# Designing a minibinder against a Sphingomonadales multicopper oxidase domain-containing protein

The binder covered a surface formed by several loops, a strand histidine and a short helix on a multicopper oxidase domain-containing protein from Sphingomonadales. Leucines and phenylalanines lay there beside serines, histidines and a run of glycines.

Target sequence: MRLSLFLLTPLLLAAAPPDWGTAHELEVRLSSFAFTPERIELKSGDAYRLHLVNTAGGGHNFDAPEFFAKAQVAATDRPRIAKGTIELKGGETADIRFVAPAPGTYKLHCSHLLHASFGMTGEIVVH

Starting binder, 88 residues: QLSLEEAFKIIKKLEGDTDEEEMKVMGKKFLKKYRKKTGKGKYTEKELEKAFKEFFKEHPEDIKGKGLSKKDMDKLIKAMAKLSVALQ

Here is the predicted structure of the unmutated complex.
Amino acid sequence: MRLSLFLLTPLLLAAAPPDWGTAHELEVRLSSFAFTPERIELKSGDAYRLHLVNTAGGGHNFDAPEFFAKAQVAATDRPRIAKGTIELKGGETADIRFVAPAPGTYKLHCSHLLHASFGMTGEIVVH
Amino acid sequence: QLSLEEAFKIIKKLEGDTDEEEMKVMGKKFLKKYRKKTGKGKYTEKELEKAFKEFFKEHPEDIKGKGLSKKDMDKLIKAMAKLSVALQ
Repeated sequence: MRLSLFLLTPLLLAAAPPDWGTAHELEVRLSSFAFTPERIELKSGDAYRLHLVNTAGGGHNFDAPEFFAKAQVAATDRPRIAKGTIELKGGETADIRFVAPAPGTYKLHCSHLLHASFGMTGEIVVH
Repeated sequence: QLSLEEAFKIIKKLEGDTDEEEMKVMGKKFLKKYRKKTGKGKYTEKELEKAFKEFFKEHPEDIKGKGLSKKDMDKLIKAMAKLSVALQ
């Protein structure tokens, strides 16, 4: 009887899944050496649907490894993120659902060689 | 001595999926920034090689973790200088 009670306890501690149906819409455009907006403002604990659009002819990425490591990313969207980076070919889009992490400022840049040096940087500010 | 065509090929190989139009944007942005710093209108290829070398020393985050050898970095610097001279 005591062993049966302990086997049920982990199930009672399961967190509720995020409510993706009420997620805030968020668009970030990647262009020739810019993120628009450069400063992405989020509320900790809120759910978002991030829509990325690369309007440039060449490839860019959304590289924010600390942010994606700490955000709760939807399980079906996680494979789109490789080592904290979302790669986008010219003209490509991507969609990532997540719950914003703890308050803080998280670095964002394009990690293609030279792109950050020519201004392709930003920040994700979680309040 | 690099031709402009060879410079584009080197930059594409070492920098990644950047097309020629974006490479020209990079060159123009660098020239604009460096012209503001120096107050000079035109630069020799040698001057631009030195400028790019200094630029990369000041921005180590761009080269960190990329695995470029010193030889490949020198090739990239020369190619960027060649492109930038042609954009003047």

Every structure was predicted, and every effect on binding was computed from the modelled interface rather than measured. Residues below belong to the binder unless marked as the target's.

## Step 1. Position 62

The first mutation was D to W at position 62, in helix 3, where the aspartate hydrogen-bonded to the side chain and backbone of target S117. The variant was expected to be a weaker binder and was dropped. It could not be placed reliably on the target, perhaps because a bulky indole cannot accept hydrogen bonds as a carboxylate does.

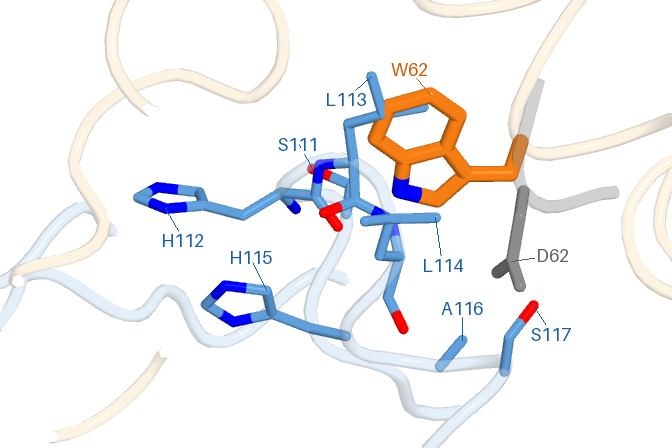
D to W at position 62, overlaid on the earlier pose, with the old side chain gray, the new one orange and target S111 to S117 blue. The close-ups each come from a single predicted structure, whose polar contacts are dashed; a bond that most other predictions lack is treated as absent in the text.

## Step 2. Position 56

F to Q at position 56 replaced a helix 3 ring resting against target L114. Predicted binding was about the same, so the starting design remained the running best. Q56 made no lasting contact and M26 left target L114, while H59 met target S117. The ring appeared dispensable.

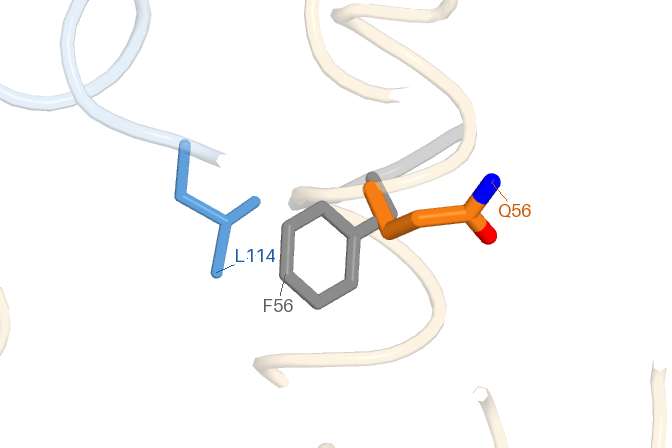
F to Q at position 56, beside target L114.

## Step 3. Position 15

E to R at position 15 reversed the charge of a loop residue that touched target L113 and hydrogen-bonded to target H115. The variant was expected to bind about as well and was not kept. Arginine preserved both contacts and added a bond to the target L113 backbone, but T18 lost its bond to target H115, possibly cancelling the gain.

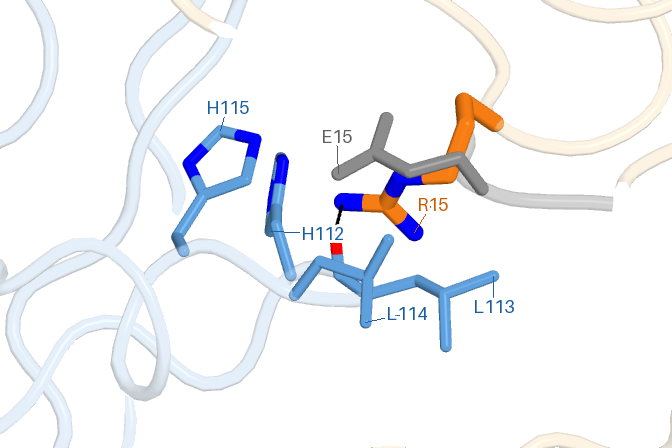
E to R at position 15, with target H112 to H115.

## Step 4. Positions 22 and 56

E to L at position 22 came with F to N at position 56. E22, in helix 2, hydrogen-bonded to target S32, H60 and the G58 backbone, while F56 touched target L114. A far weaker binder was expected, and the pair was discarded. No dependable pose emerged. Leucine's inability to make those bonds was a plausible cause, though it was not tested alone.

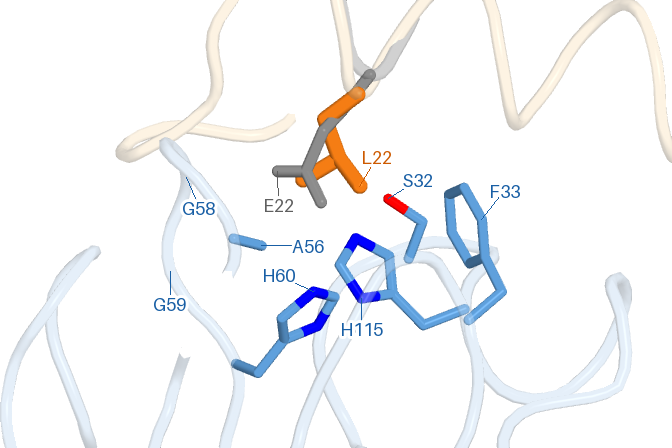
E to L at position 22, near target S32, F33, G58 and H60.

## Step 5. Positions 26 and 55

M to F at position 26 was paired with F to L at position 55. M26 lay against target F33, L114 and F118, and F55 against target S117 and F118. Expected binding hardly moved, and neither was retained. F26 kept methionine's partners and L55 touched target L114 and F118, suggesting that this patch accepted different hydrophobic shapes.

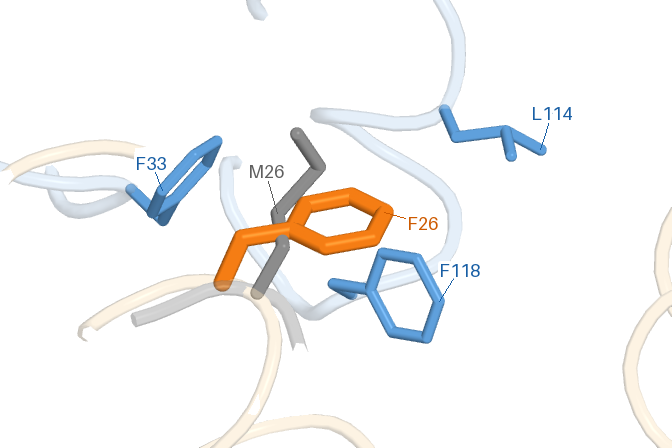
M to F at position 26, among target F33, L114 and F118.

## Step 6. Positions 17, 22 and 55

This step combined D to S at position 17, E to I at position 22 and F to I at position 55. D17 shared a backbone hydrogen bond with target G59, E22 bonded to target S32, G58 and H60, and F55 touched target S117 and F118. The variant, expected to be a weaker binder, was set aside. Its placement was uncertain, possibly because the glutamate's bonds were gone, though the other mutations may have contributed.

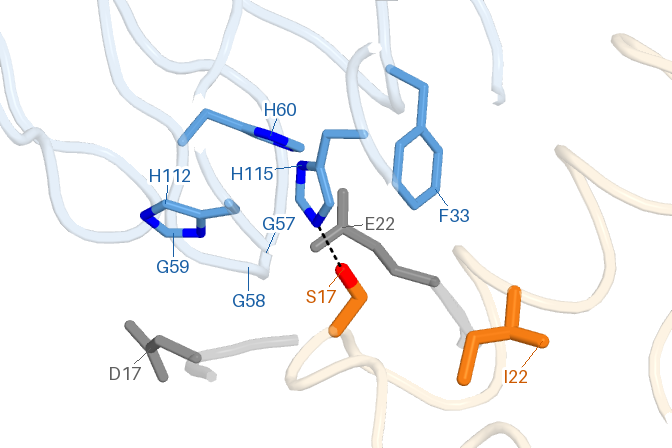
E to I at position 22 and D to S at position 17, near target G58, G59 and H60.

## Step 7. Positions 22 and 68

E to H at position 22 altered the same hydrogen-bonding site, and L to I at position 68 changed a loop residue that grazed target L113. The prediction was for a weaker binder, so the running best stood. The modelling gave no trustworthy pose. Histidine is polar, but may have lacked glutamate's reach or charge.

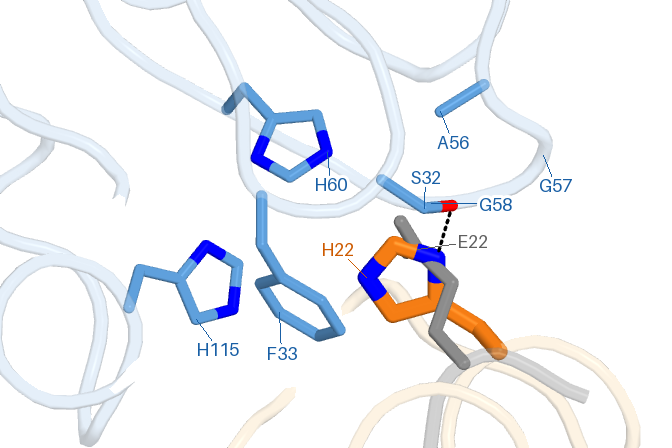
E to H at position 22, near target S32, G58 and H60.

## Step 8. Position 66

K to H at position 66 changed a loop residue that bonded to the target S111 backbone and touched target L113. This design was expected to be a stronger binder and became the running best. H66 kept both contacts and also met target H112. Elsewhere, H59 reached target S117, and I63 gained contact with target L114 as M26 lost it. The compact ring probably fitted this target loop better than flexible lysine.

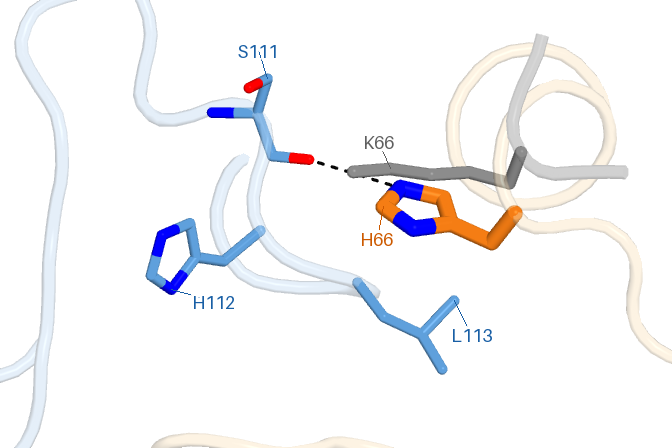
K to H at position 66, with target S111, H112 and L113.

## Step 9. Positions 22 and 56

E to K at position 22 and F to I at position 56 replaced the glutamate bonded to target S32, G58 and H60 and the ring on target L114. The result was expected to be a much weaker binder and was rejected. K22 touched target S32 and F33 without hydrogen-bonding, and I56 only brushed target S117. Losing the glutamate's bonds seemed the likelier cause, since F56 had been replaceable in step 2.

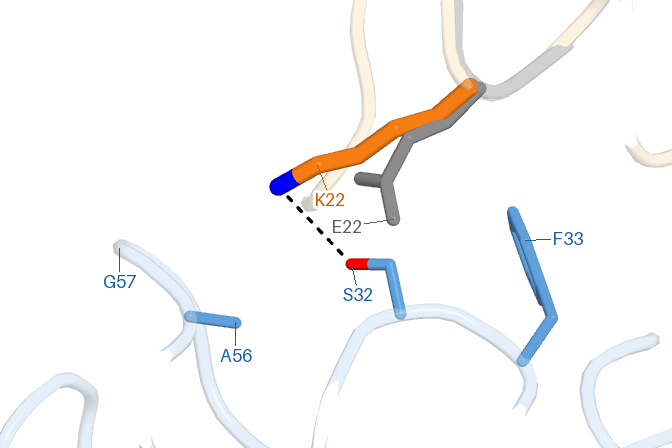
E to K at position 22, with the old binder overlaid on the new pose, near target S32 and F33.

## Step 10. Position 85

V to A at position 85 shortened a helix 4 residue with no persistent target contact. Predicted binding was essentially unchanged, and valine stayed. Alanine also remained clear of the target, which probably explained the indifference.

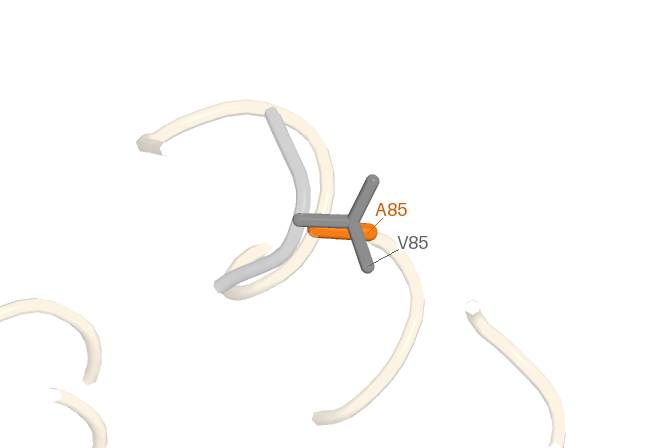
V to A at position 85, with no target residue close enough to show.

## Step 11. Positions 15 and 56

E to R at position 15 returned alongside F to Y at position 56. E15 contacted target L113 and H115, and F56 target L114. Together they were expected to give a weaker binder and were not adopted. Both new residues added contacts, but D17 stopped packing against target G59, F55 left target F118 and H59 left target S117. Arginine alone had been neutral before H66 arrived, so the tyrosine or the combination may have shifted the fit.

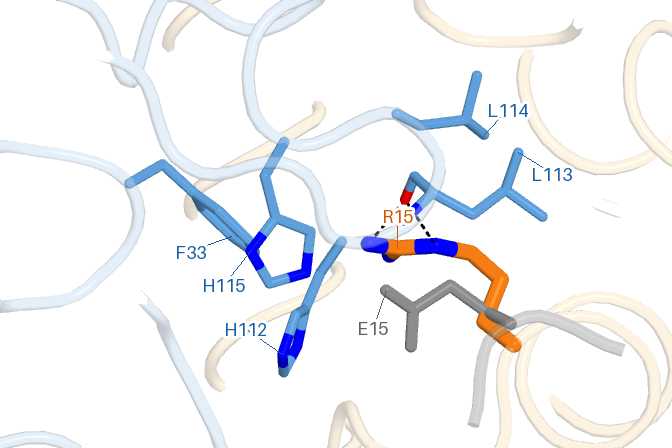
E to R at position 15, with target F33 and H112 to H115.

## Step 12. Positions 16, 17 and 41

Three loop mutations came together: G to P at position 16, D to V at position 17 and G to E at position 41. Only D17 had steadily engaged the target, at its G59. A far stronger binder was expected, and all three entered the running best.

V17 kept the backbone bond to target G59 and added packing against target H112, while P16 and E41 stayed off the interface. E15 traded its bond to target H115 for contacts with target H112 and the L113 backbone. Valine may have suited the histidine ring and proline may have stiffened the loop, but no mutation was isolated.

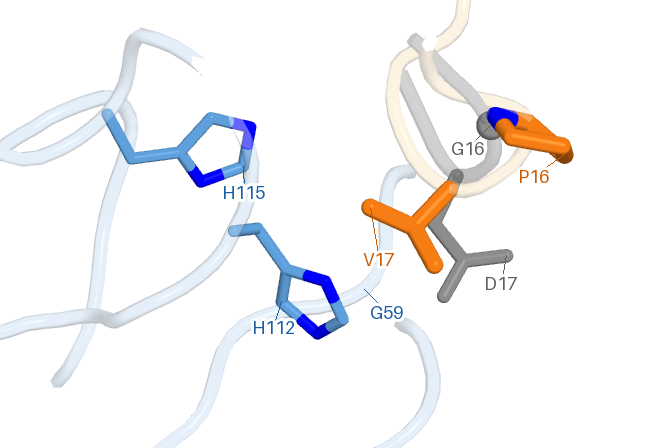
D to V at position 17 and G to P at position 16, with target G59, H112 and H115.

## Step 13. Position 14

L to F at position 14 enlarged a helix 1 residue that skimmed target L113. Neither a stronger nor a weaker binder was expected, so leucine remained. The ring made equally glancing contact, probably sitting too far out to help.

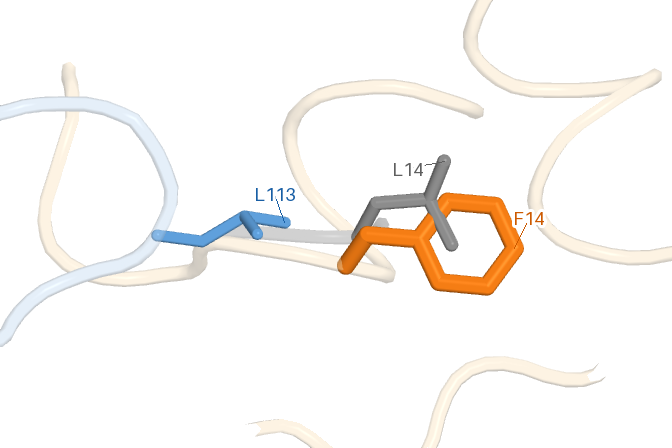
L to F at position 14, beside target L113.

## Step 14. Positions 14 and 62

L to S at position 14 accompanied D to L at position 62. L14 grazed target L113, while D62 touched target A116 and hydrogen-bonded to target S117. This variant was expected to be a far weaker binder and went no further. No reliable complex was predicted. As in step 1, losing the aspartate's bonds was a likely cause, although serine could also have destabilized helix 1.

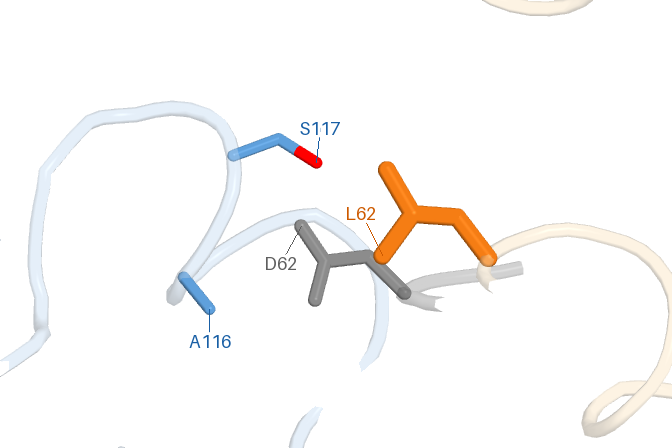
D to L at position 62, overlaid on the earlier pose, with target A116 and S117.

## Step 15. Positions 15 and 60

E to M at position 15 was joined by P to K at position 60. E15 touched target H112 and L113 and bonded to the latter's backbone, whereas P60, in helix 3, had no regular target partner. Expected to be a stronger binder, the variant became the running best. M15 lay against target L113 and L114, D19 packed against target G57 and G58, and K60 made no lasting contact. Methionine plausibly suited the leucines, but removing a helical proline might also have helped.

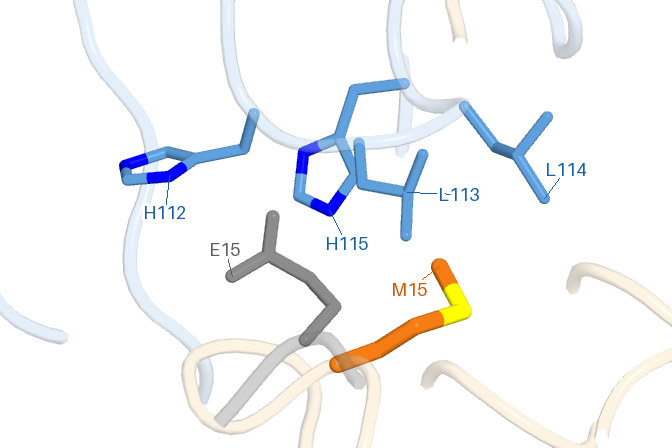
E to M at position 15, with target H112 to H115.

## Step 16. Position 61

E to D at position 61 shortened a helix 3 residue outside the interface. The expectation was for comparable binding, and glutamate was retained. D61 also found no steady partner, and I63 lost contact with target L113 at little apparent cost.

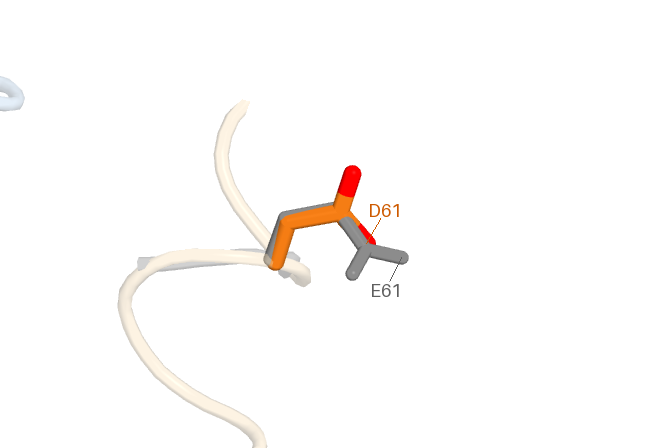
E to D at position 61, with no target residue near enough to draw.

## Step 17. Positions 3, 25 and 56

This step made S to T at position 3, V to I at position 25 and F to L at position 56. S3 had no stable target contact, V25 touched target S32 and F33, and F56 touched target L114. Computed binding stayed about level, leaving the running best in place. I25 still met target F33 and L56 target L114, so these conservative changes probably preserved enough packing.

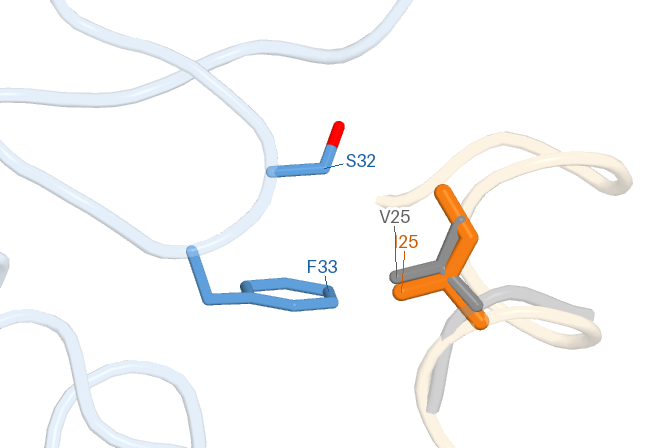
V to I at position 25, with target S32 and F33.

## Step 18. Positions 15 and 30

M to V at position 15 came with F to M at position 30. M15 spanned target L113 and L114, and F30, in helix 2, touched target F118. The pair was expected to make a much weaker binder and was discarded. V15 reached only target L113, M30 made no steady contact, and M80 left target L114. Thinner hydrophobic coverage was the likely reason, with each mutation's share unknown.

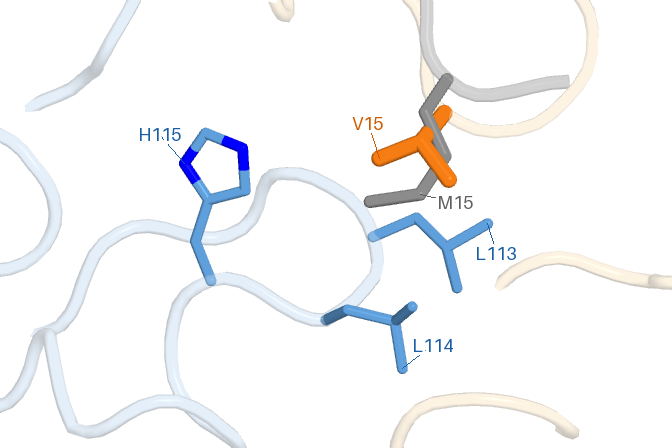
M to V at position 15, with target L113, L114 and H115.

## The best design

The design from step 15 was best overall and was expected to be a far stronger binder than the start, with a confidently predicted interface. It carried M15, P16, V17, E41, K60 and H66.

Final sequence: QLSLEEAFKIIKKLMPVTDEEEMKVMGKKFLKKYRKKTGKEKYTEKELEKAFKEFFKEHKEDIKGHGLSKKDMDKLIKAMAKLSVALQ

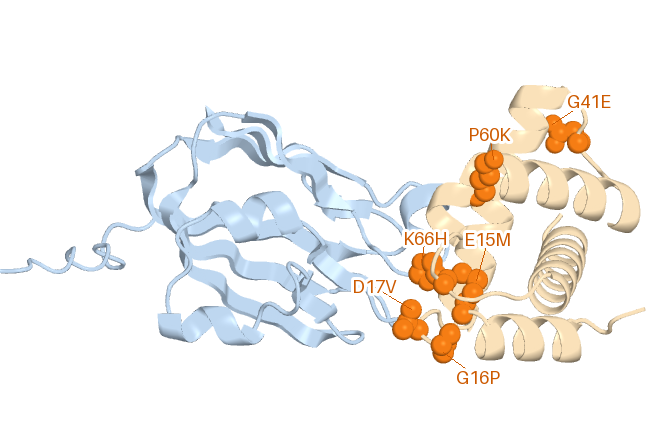
The final complex, with the target pale blue, the binder pale orange and side chains that differ from the start as orange spheres.

## What this target wanted

The predictions favored hydrophobic cover over target F33, L113, L114 and F118, supplied by binder M15, V25, M26, F30, F55, F56, I63 and M80, along with the K29 side chain. Positions 25, 26, 55 and 56 tolerated some substitutions without gain. The preferred loops had a long nonpolar residue at 15, proline and valine at 16 and 17 with a backbone bond to target G59, and histidine at 66, the only improvement traced to a single mutation.

Around that patch, the predictions favored keeping two carboxylates: E22 for target S32, G58 and H60, and D62 for target S117. Every variant lacking either was expected to be a weaker binder, although E22 was never changed alone. The predictions argued against replacing these acids, pairing R15 with Y56, or shortening M15 while removing the ring at position 30.